Phe43 is the lone aromatic ring in a patch of isoleucine, leucine and valine on a helical face of FliT, a flagellar protein from an unclassified Pseudoalteromonas. That face is our target, and the binder is a nanobody of 121 residues. Every structure and outcome here is computed, with no experiment to back it up.

The target, which may be one domain of the protein: MSAKLLSQLSHNLLKVKECAAYEDFDSAQSAIISVDNTIREVFSKPAELSEEDKVFLVNFLQQFDQVMLEINIKKADTAKELGVHMRTQKKINIYKSIK

The starting nanobody: QVQLQESGGGLVQAGGSLRLSCAASGRTFSIYERGWYRQAPGKERELVATISRVGYIKYADSVRGRFTIARDNAKNTVYLQMNSLNPEDTAVYYCNAPTYEVPGVSVSDYWGQGTQVTVSS

Residues are numbered sequentially along each chain, not by an antibody scheme. In the starting model, the nanobody's CDR3 loop gathers around the target's Phe43, CDR1 lies by Leu61 and Gln62, and CDR2 reaches toward Ile32 and Ile33. Each trial makes substitutions in the best nanobody so far, the parent sequence, and is compared with it.

Glu101 in CDR3 only grazes the target's Phe43. After E101L, does predicted binding go down? Yes, a long way, and the model can no longer place the nanobody with confidence. Leucine might seem a natural partner for an aromatic ring, and so slight a contact doesn't explain the loss. The glutamate may matter for the loop's shape or its exposure to water.

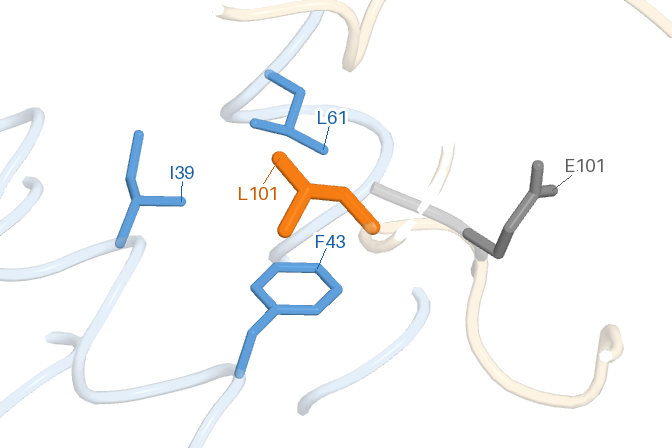
E101L laid onto the parent's pose near the target's Ile39, Phe43 and Leu61, with the old side chain gray, the new one orange and target residues blue. Throughout, dashed lines are the polar contacts of just the one model drawn; the description keeps to bonds found in a majority of the models.

Ser30 in CDR1 brushes the target's Leu61. Would S30G be worth keeping? Yes, predicted binding improves, and this becomes the parent sequence. The glycine makes no lasting contact, while the nanobody's Tyr100 leaves Leu61 and its Pro103 loses a backbone hydrogen bond to the target's Lys54. The contacts don't account for the gain, though glycine's flexible backbone may let CDR1 settle more comfortably.

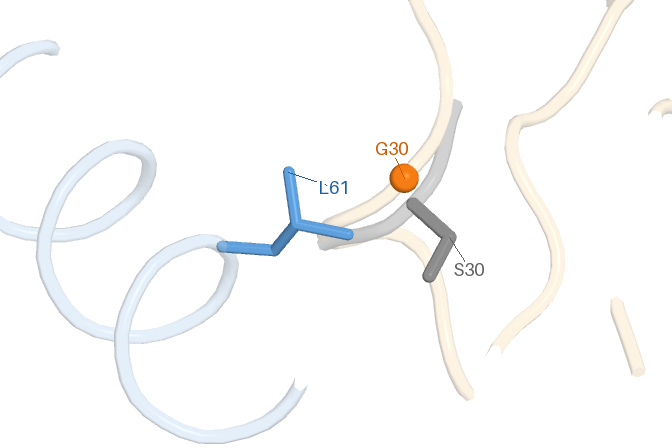
S30G beside the target's Leu61.

In CDR3, Gly104 has no regular partner on the target and Ser106 just reaches Phe43. Is G104D + S106T harmful or helpful? Helpful, by the prediction, and both are carried forward in the parent sequence. Asp104 still makes no lasting contact and Thr106 still skims Phe43, but their neighbors gain: Val102 now meets the target's Leu57, and Pro103 its Val58. The pair may reshape the loop to fit the hydrophobic surface, although neither can be credited separately.

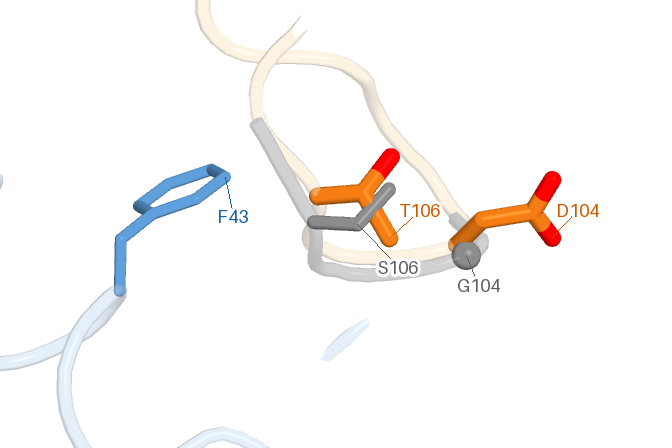
G104D + S106T near the target's Phe43.

Tyr100 in CDR3 rests against the target's Ile39 and Phe43. Does Y100V lower predicted binding? Yes, sharply, and no reliable pose emerges. Valine is hydrophobic, but it is short and branches close to the backbone, so it probably cannot cover the surface that the tyrosine ring does.

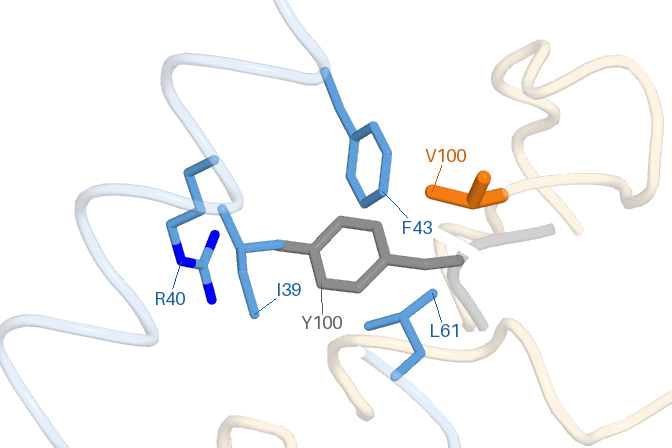
Y100V with the target's Ile39, Arg40, Phe43 and Leu61.

Phe29 in CDR1 lies across the target's Leu61, Gln62 and Asp65, and Arg53 in CDR2 leans on Phe64. Would F29W + R53S be worth adopting? No, predicted binding declines steeply. Trp29 keeps the old partners and adds Val58, whereas Ser53 gives up Phe64 and only grazes Asp36 and Met68. Other contacts shuffle too, with the nanobody's Val54 leaving the target's Ile33 and Val102 leaving Leu61. The bulkier ring may shift the pose, or the long arginine may be missed; this trial can't tell us which.

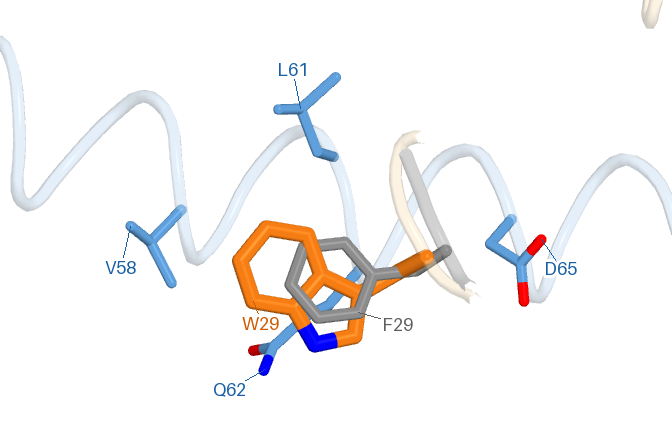
F29W with the target's Val58, Leu61, Gln62 and Asp65.

Phe29 sits on that same stretch of target helix, while Pro103 in CDR3 touches Val58. Is F29P + P103G helpful or harmful? Very harmful, the model suggests, and it finds no convincing pose. Proline removes the aromatic ring and constrains CDR1, while glycine loosens CDR3 where it was stiff. Either could be responsible.

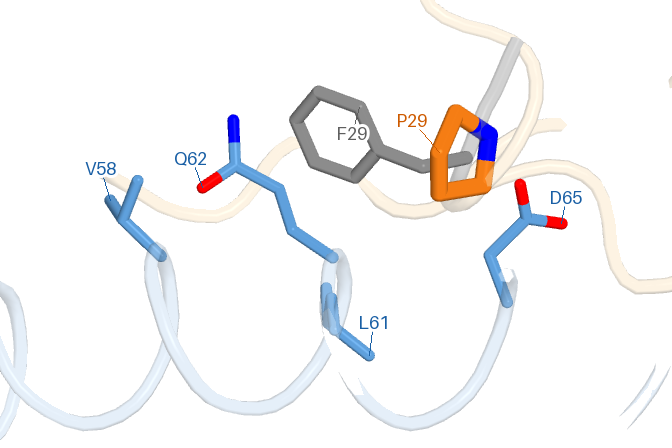
F29P laid onto the parent's pose by the target's Val58, Leu61, Gln62 and Asp65.

Unlike Phe29, with its hold on the target's Leu61, Gln62 and Asp65, the nanobody's Glu33 in CDR1 has no consistent contact. After F29S + E33A, does predicted binding fall? Yes, heavily, and the placement becomes uncertain. A small polar serine would leave the ring's patch uncovered, which is the more obvious explanation, but Glu33 could have a structural role of its own.

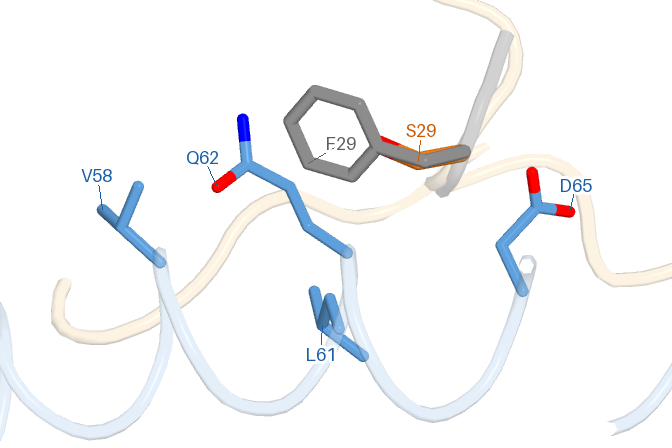
F29S laid onto the parent's pose by the target's Val58, Leu61, Gln62 and Asp65.

Phe29 covers the target's Leu61, Gln62 and Asp65, and Tyr100 covers Ile39 and Phe43. If F29T + Y100L were adopted, would it earn its place? No, predicted binding is far weaker, with no trustworthy pose. Two loops each trade a broad ring for a smaller side chain, plausibly giving up too much packing at once.

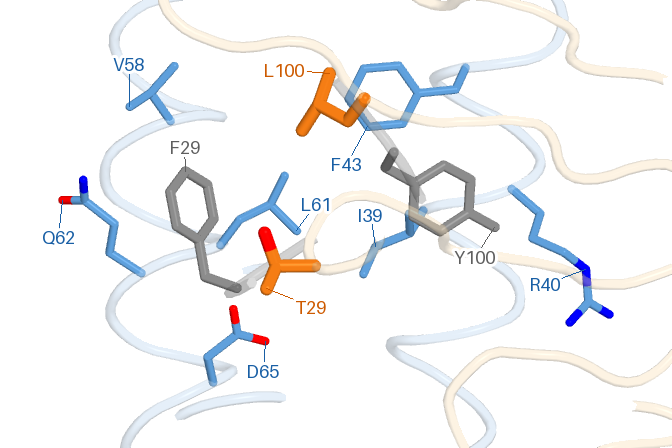
F29T + Y100L with the target's Ile39, Arg40, Phe43, Val58, Leu61, Gln62 and Asp65.

Tyr56 in CDR2 now just skims the target's Ile33, while Val102 in CDR3 nestles among Phe43, Leu57, Val58 and Leu61. Is Y56M + V102P harmful or helpful? Strongly harmful, in the prediction. Yet both new residues keep the old partners. Phe29 gains the target's Val58, and a framework contact between the nanobody's Asn73 and the target's Asn72 disappears. These shifts hardly explain the drop. Proline may strain the backbone at a central position, especially with another proline next door.

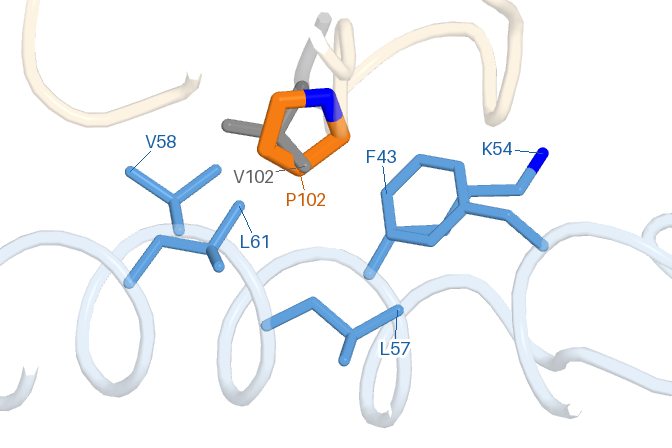
V102P among the target's Phe43, Lys54, Leu57, Val58 and Leu61.

Back at Tyr100, which lies on the target's Ile39 and Phe43, does Y100L alone bring predicted binding down? Yes, by a wide margin, though this time there is a pose to inspect. Leu100 keeps Phe43 and picks up Leu61 but lets go of Ile39. Val102 also loses the target's Leu57, and the Asn73 contact goes. Since valine fares badly here too, being hydrophobic seems insufficient, and the ring's reach and flat shape probably matter.

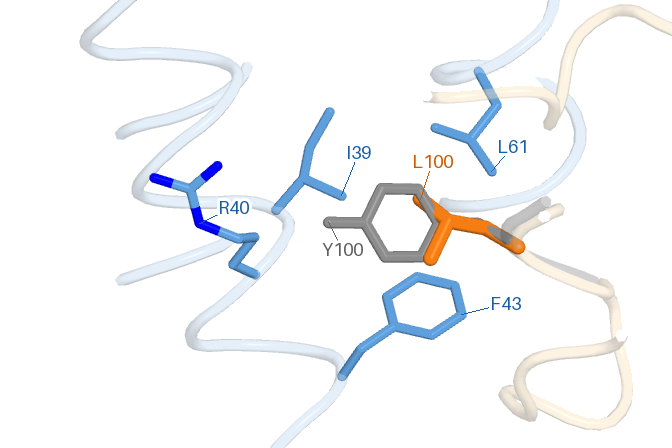
Y100L with the target's Ile39, Arg40, Phe43 and Leu61.

Tyr56 has only its glancing contact with the target's Ile33. Would Y56F be worth keeping? Not especially; predicted binding barely changes, and the parent sequence stays. Phe56 sits more fully against Ile33, and the nanobody's Asn73 parts from the target's Asn72. The tyrosine hydroxyl appears to contribute little.

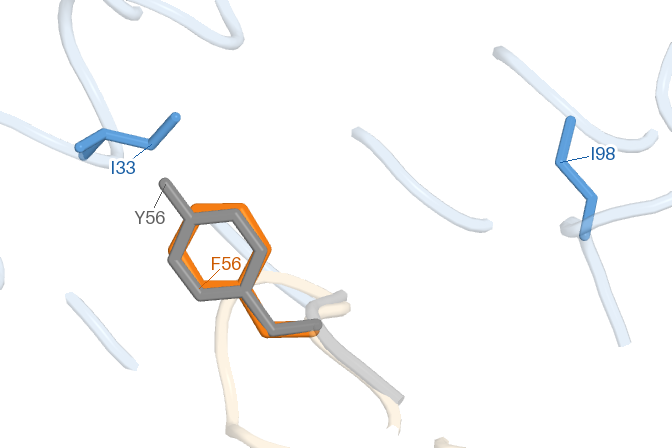
Y56F with the target's Ile33 and Ile98.

The nanobody's Val54, in CDR2, makes a backbone hydrogen bond to the target's Gln29 and fits against Ile32, Ile33 and Asp36, while Pro103 rests on Val58. Is V54T + P103E helpful or harmful? Harmful, going by the prediction. Thr54 keeps the hydrogen bond but loses Ile32, as might happen when a hydroxyl replaces a methyl group. Glu103 exchanges Val58 for a backbone hydrogen bond to the target's Lys54. Phe29 slides from Asp65 toward Val58, and Val102 from Leu61 toward Lys54, suggesting a small shift in the whole pose.

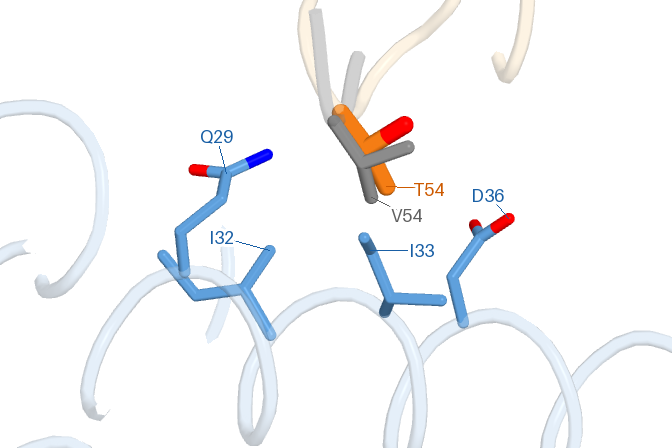
V54T with the target's Gln29, Ile32, Ile33 and Asp36.

With P103E alone, replacing the proline that touches the target's Val58, does predicted binding go down? Yes, it does. The backbone bond to the target's Lys54 and the shifts at Phe29 and Val102 all recur, so the threonine isn't needed to cause them or the decline. The nanobody's Arg53 even gains a salt bridge to the target's Asp65. These exposed polar interactions apparently don't make up for proline's stiffness and nonpolar packing.

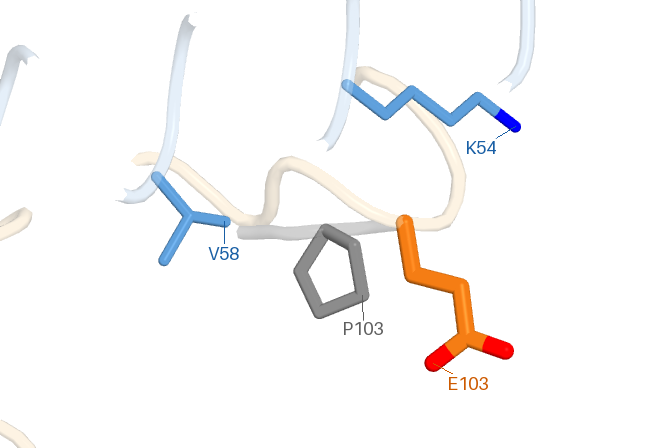
P103E with the target's Lys54 and Val58.

In CDR3, Glu101 grazes the target's Phe43, and Val105 tucks in among Phe43, Pro46, Leu49 and Lys54. Would E101D + V105I be worth adopting? No, predicted binding declines greatly, conservative as both substitutions are. Each keeps its partners, although Pro103 loses the target's Val58, Phe29 gains it, and the Asn73 contact goes. The cause is unclear: a shorter acid or a larger branched side chain might each disturb a closely fitted loop.

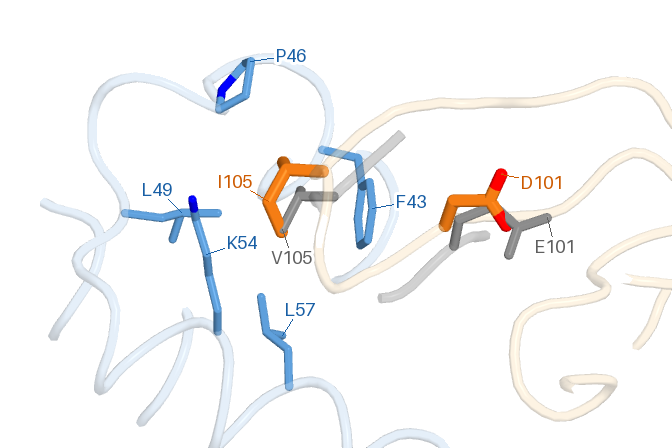
E101D + V105I with the target's Phe43, Pro46, Leu49, Lys54 and Leu57.

The nanobody's Val54 sits against the target's Gln29, Ile32, Ile33 and Asp36, and Pro103 against Val58. Is V54F + P103R harmful or helpful? Very harmful, as modelled, and the complex has no dependable pose. Phenylalanine may be too large for valine's niche, while arginine removes the proline and brings a positive charge near the target's Lys54. Their effects can't be separated.

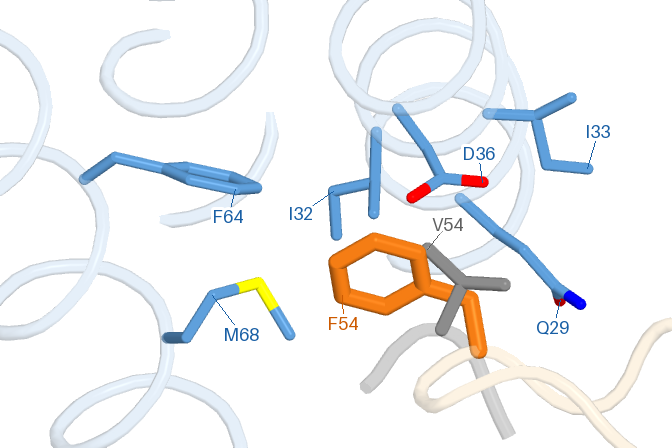
V54F with the target's Gln29, Ile32, Ile33, Asp36, Phe64 and Met68.

Thr28 in CDR1 lightly touches the target's Asp65, and Arg53 lies against Phe64. After T28P + R53V, is predicted binding lower? Yes, much lower, with no clear placement. Both trials that shorten Arg53 fare badly, which suggests its length is useful. Each also alters CDR1, however, and here a proline could distort the backbone right beside Phe29.

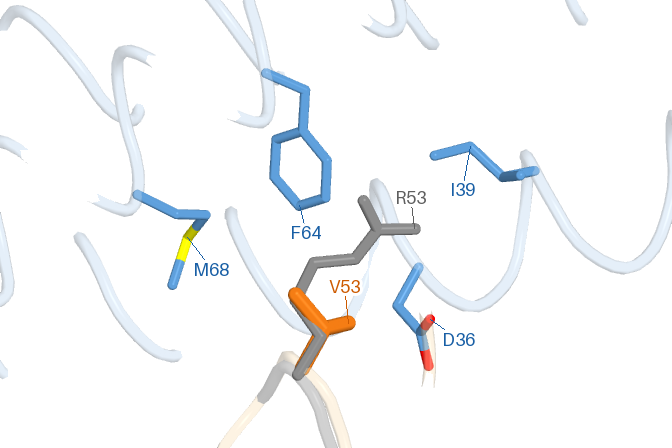
R53V with the target's Asp36, Ile39, Phe64 and Met68.

Tyr56 brushes the target's Ile33. If Y56G removed its side chain altogether, would that be worth keeping? Not particularly; predicted binding stays about level, and the parent sequence is unchanged. Gly56 has no lasting contact, and Asn73 again leaves the target's Asn72, so both contacts look dispensable. This tolerance also points to V102P as the likelier culprit in Y56M + V102P, though it is never tried alone.

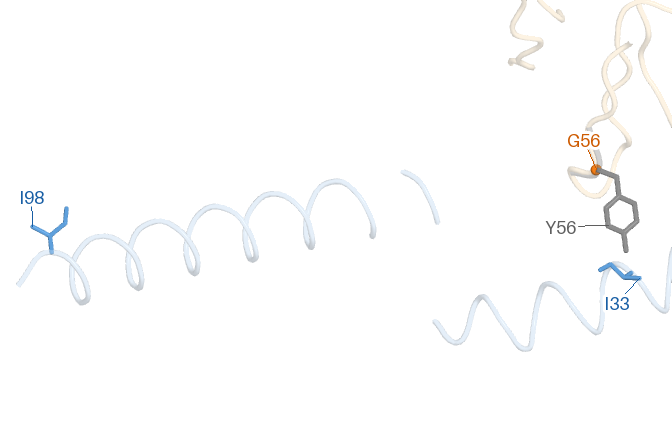
Y56G with the target's Ile33 and Ile98.

Tyr100 spans the target's Ile39 and Phe43. Is Y100K helpful or harmful? Severely harmful, by the prediction, and the model settles on no pose it trusts. Lysine has length but, like valine and leucine, no flat ring. It also brings a positive charge to a hydrophobic patch beside the target's Arg40.

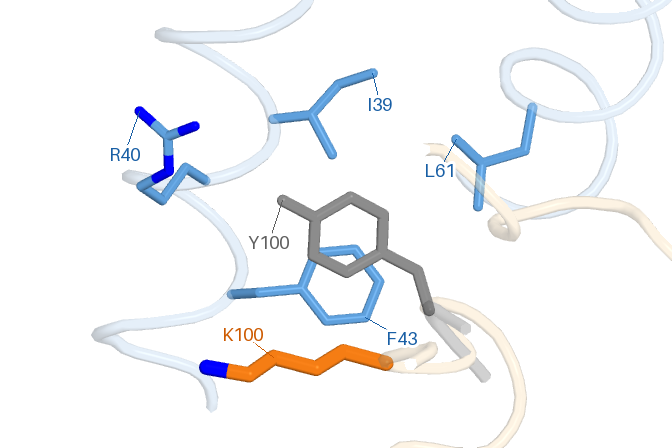
Y100K laid onto the parent's pose by the target's Ile39, Arg40, Phe43 and Leu61.

The best design carries S30G + G104D + S106T. Its modelled interface is confident, and its predicted binding is far better than the starting nanobody's.

Its sequence: QVQLQESGGGLVQAGGSLRLSCAASGRTFGIYERGWYRQAPGKERELVATISRVGYIKYADSVRGRFTIARDNAKNTVYLQMNSLNPEDTAVYYCNAPTYEVPDVTVSDYWGQGTQVTVSS

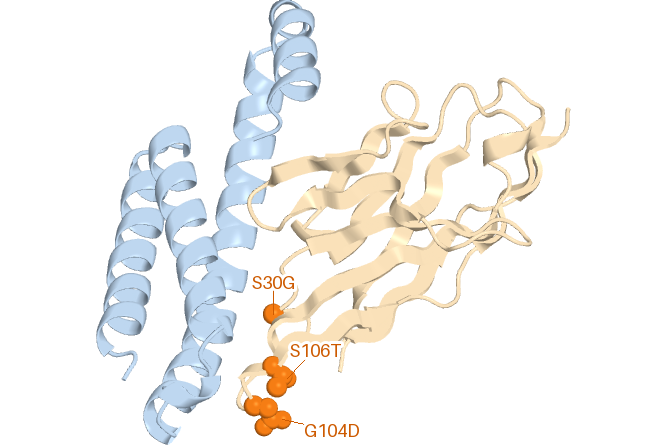
The whole final complex, with the target pale blue, the nanobody pale orange and the side chains that differ from the start as orange spheres.

Against this target, the predictions favor closely fitted hydrophobic packing around Phe43 and along the helix bearing Leu57, Val58 and Leu61. The clearest preference is at nanobody position 100, where tyrosine spans the target's Ile39 and Phe43, and valine, leucine and lysine all do far worse. The rest of CDR3 does best with compact valines at 102 and 105, proline rather than glutamate at 103, and glutamate rather than leucine at 101. In the other loops, the favored design sets Phe29 over the target's Leu61, Gln62 and Asp65, the long Arg53 against Phe64, and the small Val54 by Ile32 and Ile33. The evidence at 29, 53, 54, 102 and 105 is less direct, since they change only in pairs.

The predicted gains come from positions that hardly touch the target: glycine at 30, and aspartate at 104 together with threonine at 106. Position 56 tolerates either a ring or no side chain at all. The predictions argue against shrinking the aromatic residues at the core, adding prolines to the contact loops, and trading nonpolar packing for exposed polar bonds.